# Tuning a nanobody against Penicillium cytochrome b5

The target is cytochrome b5 from Penicillium, or possibly one domain of it: MYTLEEVQEHNKTDDVWIVLHNKVYDITRYLEDHPGGSAILFEVAGTDATEAFEETGHSDEARKELEKYHIGDLPTEGRSKLSTFSRSFSRTTNGFD

The binder begins as this nanobody: QVQLQESGGGLVQAGGSLRLSCAASGHTSSIKAMGWFRQAPGKEREFVGAIFWGRGYTSYADSVKDRFTISRDNAKNTVYLEMNNLKPEDTAVYYCAAGTRLRLFGRIEDEFDYWGQGTQVTVSS

This is the structural model for those sequences.
């Protein structure tokens, strides 16, 4: 179990974590295995990259390979903070409820 | 569609410097990254370096790290490759490339959808 704050600390060229769908991945080893692919991942290092990942439509095979680098998950509370903020903003809709 | 036009190639002596330019036109607002590749005779095309529009991160192949610098002129939709301390093994056709979607996983050359025609760089000994 990892916090988003912990993930954010792993944003260096030799220490890269990302979050996809609440799962935490240590992709430093992916970069070592695929040296030509490293530059793009540094754009999302230490962040939730779910939107960027889904925008390009990665294959089922790519999704299976990523599981090699899965190290843990975000707690529900971390995701709930973002969801609560979004829900609070939506739920403070004057006149919609 | 994106069109790429390289310039600045030529002949230079070893130890010298050269600056390549790549101007993008067309649907340039869709560009997420631009980069440089090179291909020497009898070899596969190899990654040289790239710059990304998001955080502005740059990355370079190990063989050119510390000698080559990529920069971007936002006003002109142009990227540059400044090559210093050139060596005969840097002799190649240099290609500019642009990507309009960031594919996070895969080969680096697959992240680029548009390619220039190439410009020859020759480094004499």
């Amino acid at each position: 179990m990892y916090t988003l704050e912990e993930v954010q600390e792993h944003n260096k060229t030799d220490d890269v974590w990302i979050v996809l769908h609440n799962k935490v991945y240590d992709i430093t080893r992916y970069l070592e295995d695929h040296p030509g692919g490293s530059a793009i991942l540094f754009e999302v290092a230490g962040t939730d990259a779910t939107e960027a990942f889904e925008e390009t439509g990665h294959s089922d095979e790519a999704r299976k390979e990523l599981e090699k680098y899965h190290i843990g998950d975000l707690p529900t509370e971390g995701r709930s903070k973002l969801s609560t903020f979004s829900r609070s903003f939506s739920r403070t809709t004057n006149g919609f409820d | 569609q994106v069109q790429l036009q390289e310039s600045g190639g030529g002949l230079v002596q070893a130890g010298g410097s050269l600056r390549l330019s790549c101007a993008a036109s067309g649907h340039t607002s869709s560009i997420k990254a631009m980069g440089w590749f090179r291909q020497a005779p009898g070899k596969e095309r190899e990654f040289v370096g790239a710059i990304f529009w998001g955080r502005g991160y740059t990355s370079y192949a190990d063989s050119v790290k510390d000698r080559f610098t990529i920069s971007r002129d936002n006003a002109k939709n142009t990227v540059y490759l400044e090559m210093n301390n050139l060596k005969p093994e840097d002799t190649a056709v240099y290609y500019c490339a642009a990507g309009t979607r960031l594919r996070l996983f895969g080969r680096i050359e697959d992240e680029f959808d548009y390619w220039g025609q190439g410009t020859q760089v020759t480094v004499s000994s």

The target site offers helical residues with hydrophobic side chains, including Y30, A39, I40, L41, F42, A52 and F53, alongside acidic E43 and E55. Its loops contribute H34, P35, T56, H58 and F96.

Every structure and binding effect here is predicted by computation rather than measured at the bench. Numbering is sequential along each chain and follows no antibody scheme. All mutations are in the binder, and each variant is compared with the reference, the best design so far. The first reference is the starting nanobody, which cannot be placed reliably on the target.

## 1. G56S/L104I

Problem: G56 in CDR2 and L104 in CDR3 have no established partners. What do serine and isoleucine do in their places?

Solution: Predicted affinity falls. Both mutations restrict the backbone, but with no reliable pose the cause stays open.

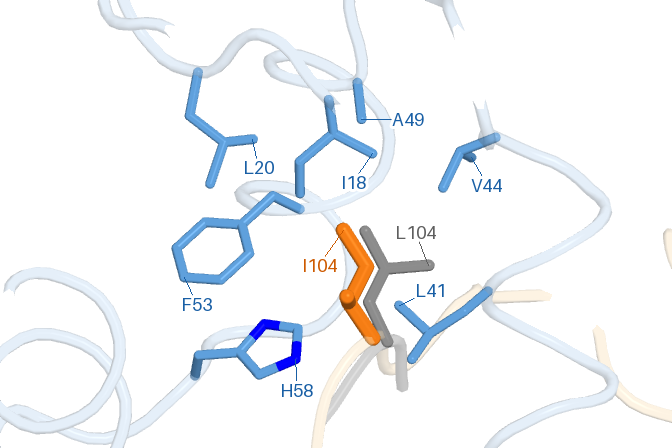
L104I is shown with target L41, V44 and F53, with the old side chain gray, the new one orange and target residues blue. Each close-up shows one of several predicted models, with close polar atoms joined by dashes; the text goes by what most predictions agree on, which may be fewer bonds.

## 2. R103G/F105R

Problem: What if CDR3 gives up an aromatic ring, gains a flexible glycine and moves a positive charge two places along?

Solution: The calculation disfavors the pair, and the binder's placement remains uncertain.

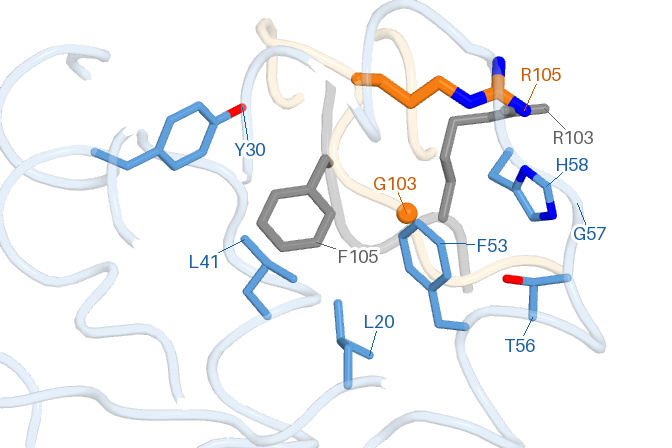
R103G/F105R appears with target Y30, F53 and H58.

## 3. F105Y

Problem: Suppose position 105 keeps its ring and gains a hydroxyl. Does that help?

Solution: In the starting nanobody, it is predicted to be harmful. No partner can be assigned to the hydroxyl.

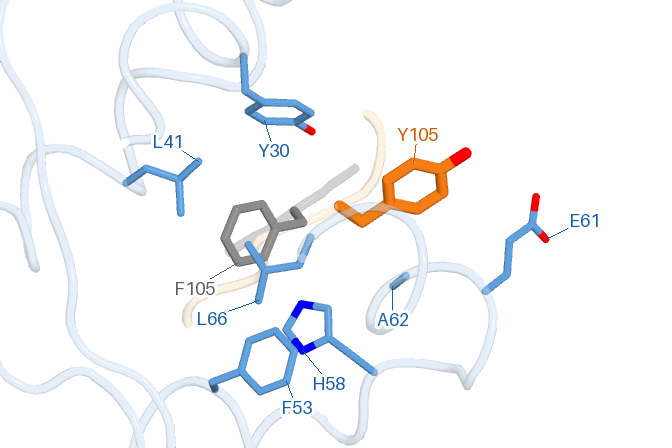
F105Y is drawn with target Y30, F53 and H58.

## 4. G54P/R55S/L104Y/F105N

Problem: CDR2 gains a rigid proline and loses a charge, while two hydrophobic CDR3 residues become more polar. What follows?

Solution: Predicted affinity falls. No trustworthy pose emerges, and no single mutation can be blamed.

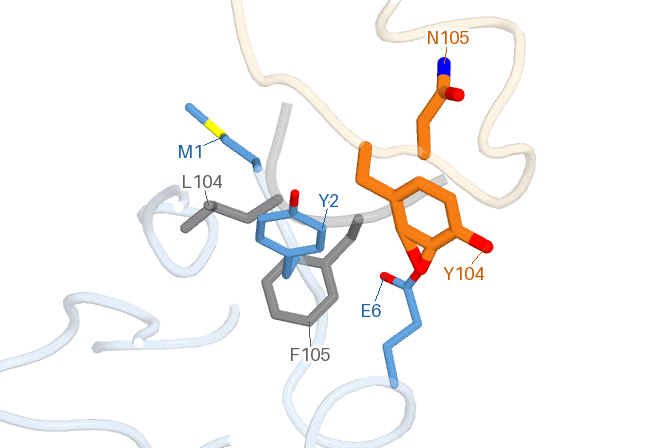
L104Y/F105N is shown near target M1, Y2 and E6, with the reference overlaid on the variant's pose.

## 5. Y57R

Problem: The site includes acidic residues. How does arginine fare in place of a CDR2 tyrosine?

Solution: It is disfavored by the calculation. Extra positive charge here does not settle the binder's position.

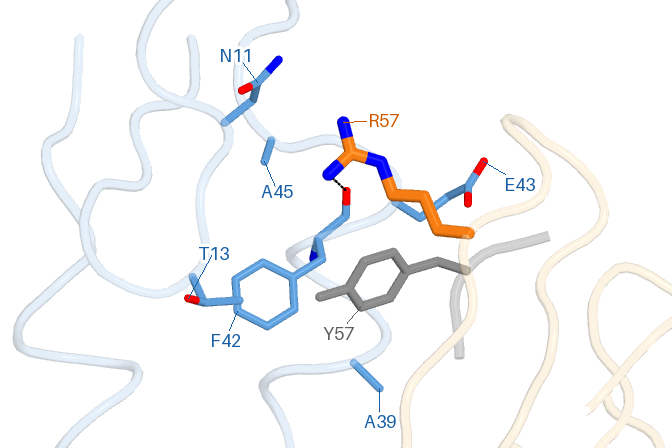
Y57R appears with target T13, F42 and E43.

## 6. R55T/S59D

Problem: What about moving the charge of CDR2 the other way, removing arginine and adding aspartate?

Solution: The pair is predicted to be harmful. Repulsion from the target's acids is conceivable, but there are no dependable contacts to support it.

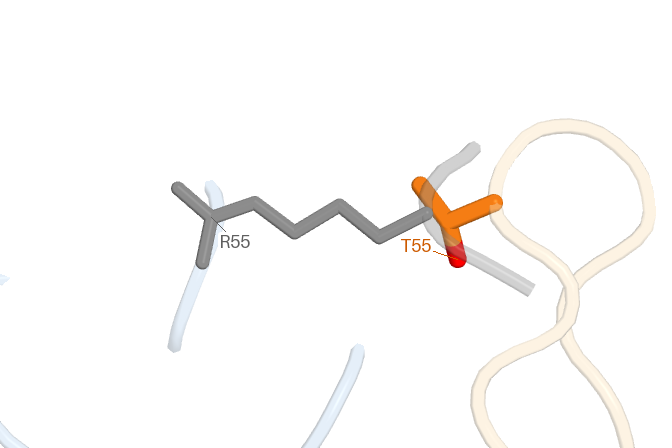
R55T is shown with the reference overlaid on the variant's pose and no target residue near enough to draw.

## 7. S59W

Problem: What happens when the small, polar S59 of CDR2 becomes a bulky tryptophan?

Solution: Predicted affinity falls, and the added aromatic surface finds no definite home.

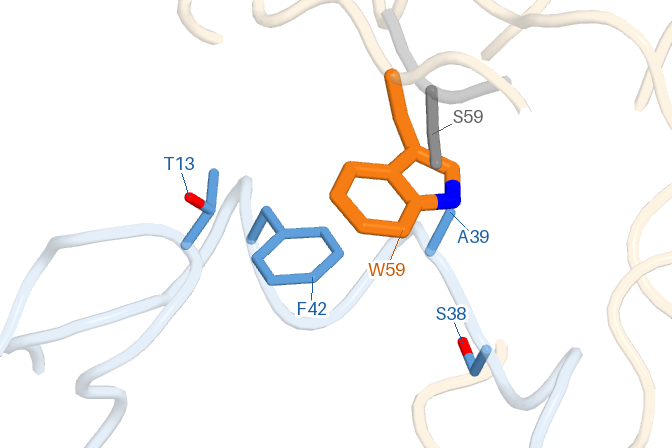
S59W is drawn with target S38, A39 and F42.

## 8. I108P

Problem: Proline constrains a loop and removes a backbone hydrogen-bond donor. Does it suit CDR3 at I108?

Solution: The calculation disfavors it, and the pose is too uncertain to say why.

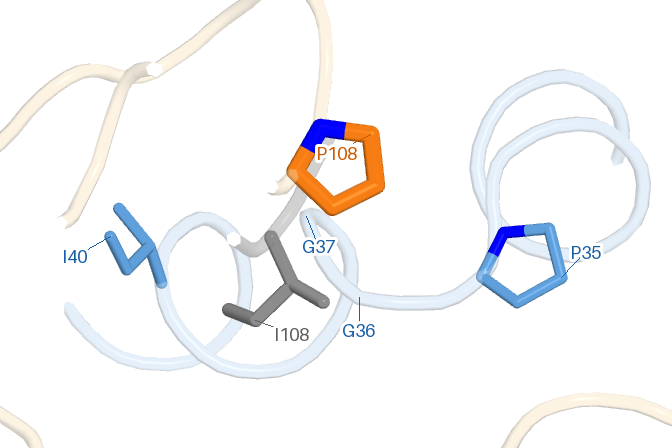
I108P appears with target P35, G36 and I40.

## 9. L102M/F105L

Problem: These two CDR3 positions stay hydrophobic but change shape. Which way does the prediction move?

Solution: Predicted affinity falls, with the binding geometry still unresolved.

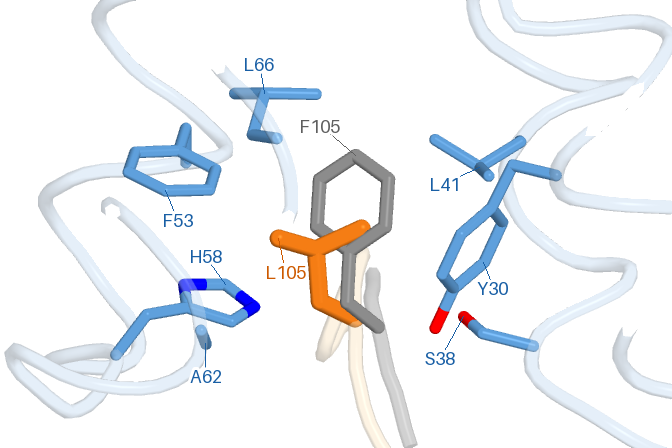
F105L is shown with target Y30, L41 and F53.

## 10. R103T

Problem: What if the long, charged R103 of CDR3 alone becomes a short, neutral threonine?

Solution: This is predicted to be harmful. Together with variant 2, it suggests that the arginine may be useful, though neither reveals a partner.

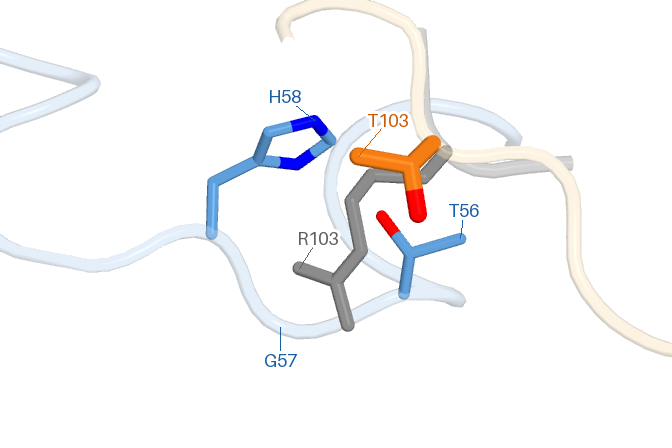
R103T is drawn with target T56, G57 and H58.

## 11. L102Q/L104T

Problem: Both CDR3 leucines give way to side chains that can form hydrogen bonds. Is that a good trade?

Solution: It is disfavored by the calculation. Lost hydrophobic surface may be the cost, though there is no firm pose to check.

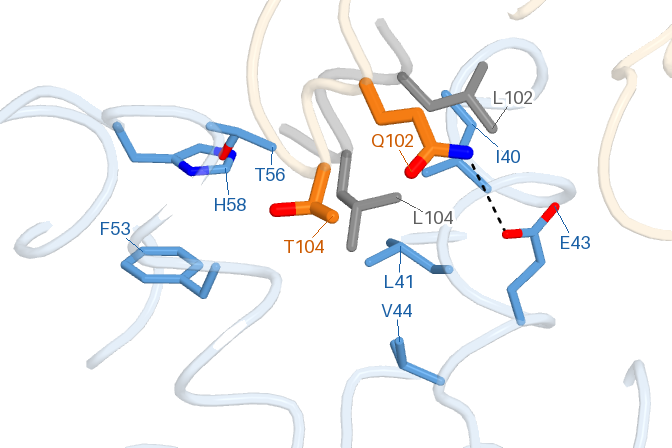
L102Q/L104T appears with target I40, L41 and F53.

## 12. L104D

Problem: How does a negative charge fare in place of hydrophobic L104?

Solution: Predicted affinity falls. Aspartate is costly to bury, but its surroundings here are uncertain. The starting nanobody is still the reference.

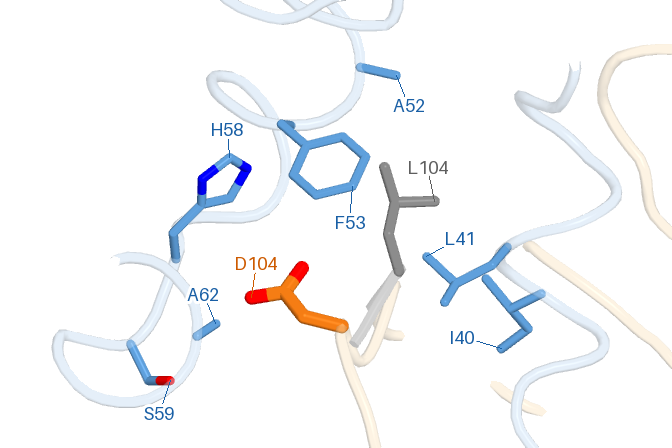
L104D is shown with target I40, A52 and F53.

## 13. W53L

Problem: W53 in CDR2 has no established partner. What happens when its large ring system gives way to leucine?

Solution: Predicted affinity rises sharply, and this variant becomes the reference. The binder now has a well-defined pose, yet L53 only grazes target E43. That contact hardly explains the gain, so perhaps tryptophan obstructs this fit or alters the loop's shape.

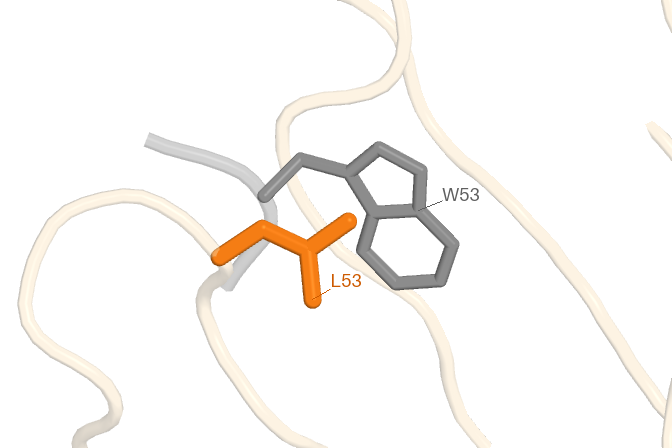
W53L is shown with no target residue near enough to draw.

## 14. F52Y/F105Y

Problem: In CDR2, F52 rests against target A39, I40 and E43. In CDR3, F105 nestles among target Y30, L41, F53, H58 and L66. What if each ring gains a hydroxyl?

Solution: The calculation strongly disfavors the pair, and the defined pose is lost. One or both hydroxyls may be hard to accommodate in this arrangement of the loops.

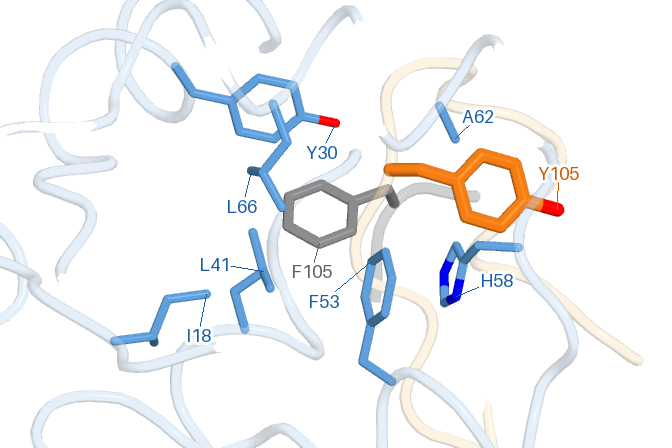
F105Y appears with target Y30, L41, F53 and L66.

## 15. R101K/F105Y/G106A/E111Q

Problem: In CDR3, R101 lies against target T56, and F105 occupies the same largely hydrophobic pocket. G106 brushes target I40, and E111 packs against it. What comes of changing all four?

Solution: The set is predicted to be helpful and is carried into the reference. The pose shifts, and K101 forms a salt bridge with target E55. Y105 hydrogen-bonds to target Y30 and sits against H34, P35, F53, T56, H58 and A62. A106 lightly meets target G36 and T56, while Q111 only skims target I40.

Elsewhere, binder R103 gains packing with target E55. Binder L104 leaves target V44, and its backbone hydrogen-bonds to target H34 and the backbone of target A52. The shift plausibly lets these polar groups find partners, including the tyrosine hydroxyl, but no mutation can take the credit alone.

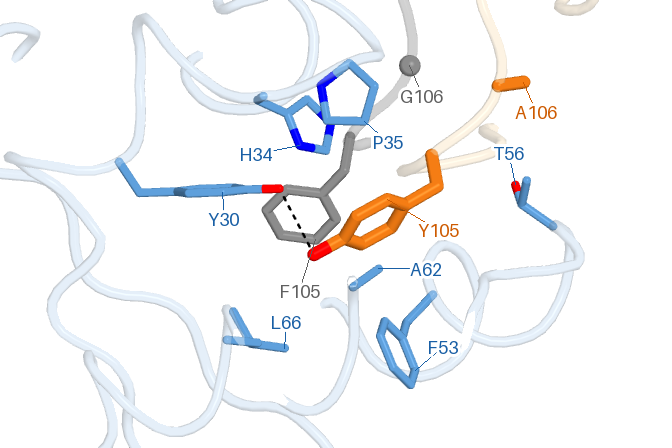
F105Y/G106A is drawn with target Y30, H34, P35 and T56.

## 16. S29H/F52V/T58V/K101Y

Problem: S29 in CDR1 just reaches target G95, and T58 in CDR2 just reaches target A39. F52 covers target A39, I40 and E43, while K101 pairs with target E55. How do these four replacements fare?

Solution: Predicted affinity falls steeply, and the binder can no longer be placed reliably. Valine offers less surface than the ring at 52, and tyrosine cannot keep the salt bridge at 101. Either loss could contribute.

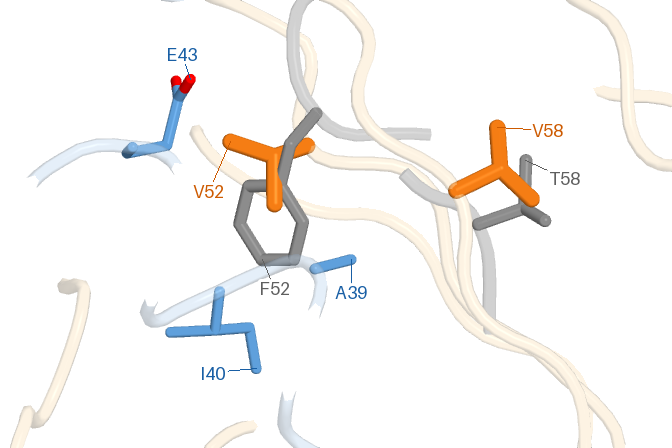
F52V/T58V is shown with target A39, I40 and E43.

## 17. L102T

Problem: L102 in CDR3 makes only glancing contact with target I40, E43, V44, A52 and E55. What does a smaller, more polar threonine do there?

Solution: It is predicted to be very harmful, so leucine stays. T102 does pack against target I40 and A52, so the contacts do not explain the loss. Leucine may shield this patch from water or support the loop's shape.

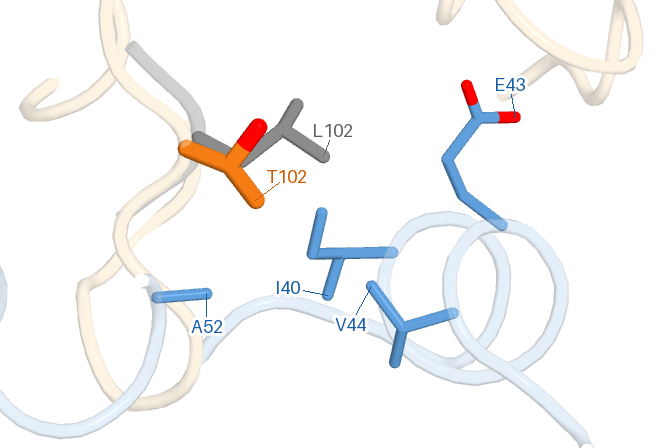
L102T appears with target I40, E43, V44 and A52.

## 18. F52Y/S59T

Problem: In CDR2, F52 lies on target A39, I40 and E43, while S59 grazes target A39. What if the first gains a hydroxyl and the second a methyl group?

Solution: Predicted affinity rises, making this the reference. Y52 keeps the same partners, T59 packs against target A39, and binder L102 settles onto target I40. Binder R55 loses a hydrogen bond to the backbone of target E43.

Closer packing may outweigh that loss, although the two mutations are not separated. F52Y also occurs in variant 14, so the accompanying residues appear to matter.

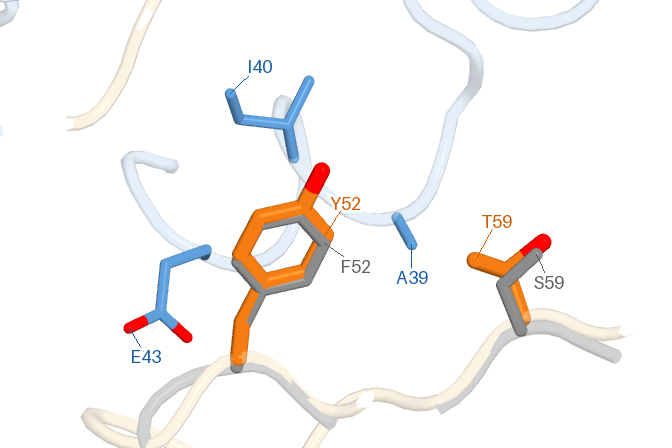
F52Y/S59T is drawn with target A39, I40 and E43.

## What this target wants from a binder

The best design overall is variant 18, which carries F52Y/W53L/S59T/R101K/F105Y/G106A/E111Q: QVQLQESGGGLVQAGGSLRLSCAASGHTSSIKAMGWFRQAPGKEREFVGAIYLGRGYTTYADSVKDRFTISRDNAKNTVYLEMNNLKPEDTAVYYCAAGTKLRLYARIEDQFDYWGQGTQVTVSS

The calculation strongly favors it over the start and models its interface with confidence.

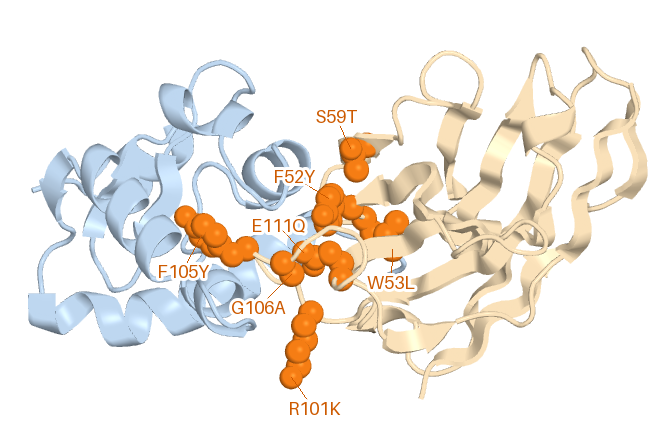
The final complex is shown with the target pale blue, the binder pale orange and side chains that differ from the start as orange spheres.

In CDR3, the predictions favor hydrophobic packing supported by polar bonds. Binder L102 meets target I40, while L104 covers target I40, L41, A52 and F53 and anchors through its backbone. Position 105 suits an aromatic ring, with tyrosine reaching target Y30 when accompanied by K101, A106 and Q111. The basic binder residues K101 and R103 face target E55.

In CDR2, they favor leucine over tryptophan at 53, the only gain isolated to one mutation. An aromatic ring at 52 and threonine at 59 suit the helix around target A39. Binder G54 and R55 make backbone hydrogen bonds to target E43, and the arginine side chain bonds to the backbone of target F42 and A45. Binder Y57 rests on target T13 and F42. Binder T28, I31, M34, L53 and N77 gather around target F96, though of these only position 53 is tested.

The predictions argue against polar replacements for the leucines at 102 and 104, against removing R103, and against giving up the ring at 52 together with the charge at 101. They also disfavor placing tyrosines at both 52 and 105 without the neighboring mutations.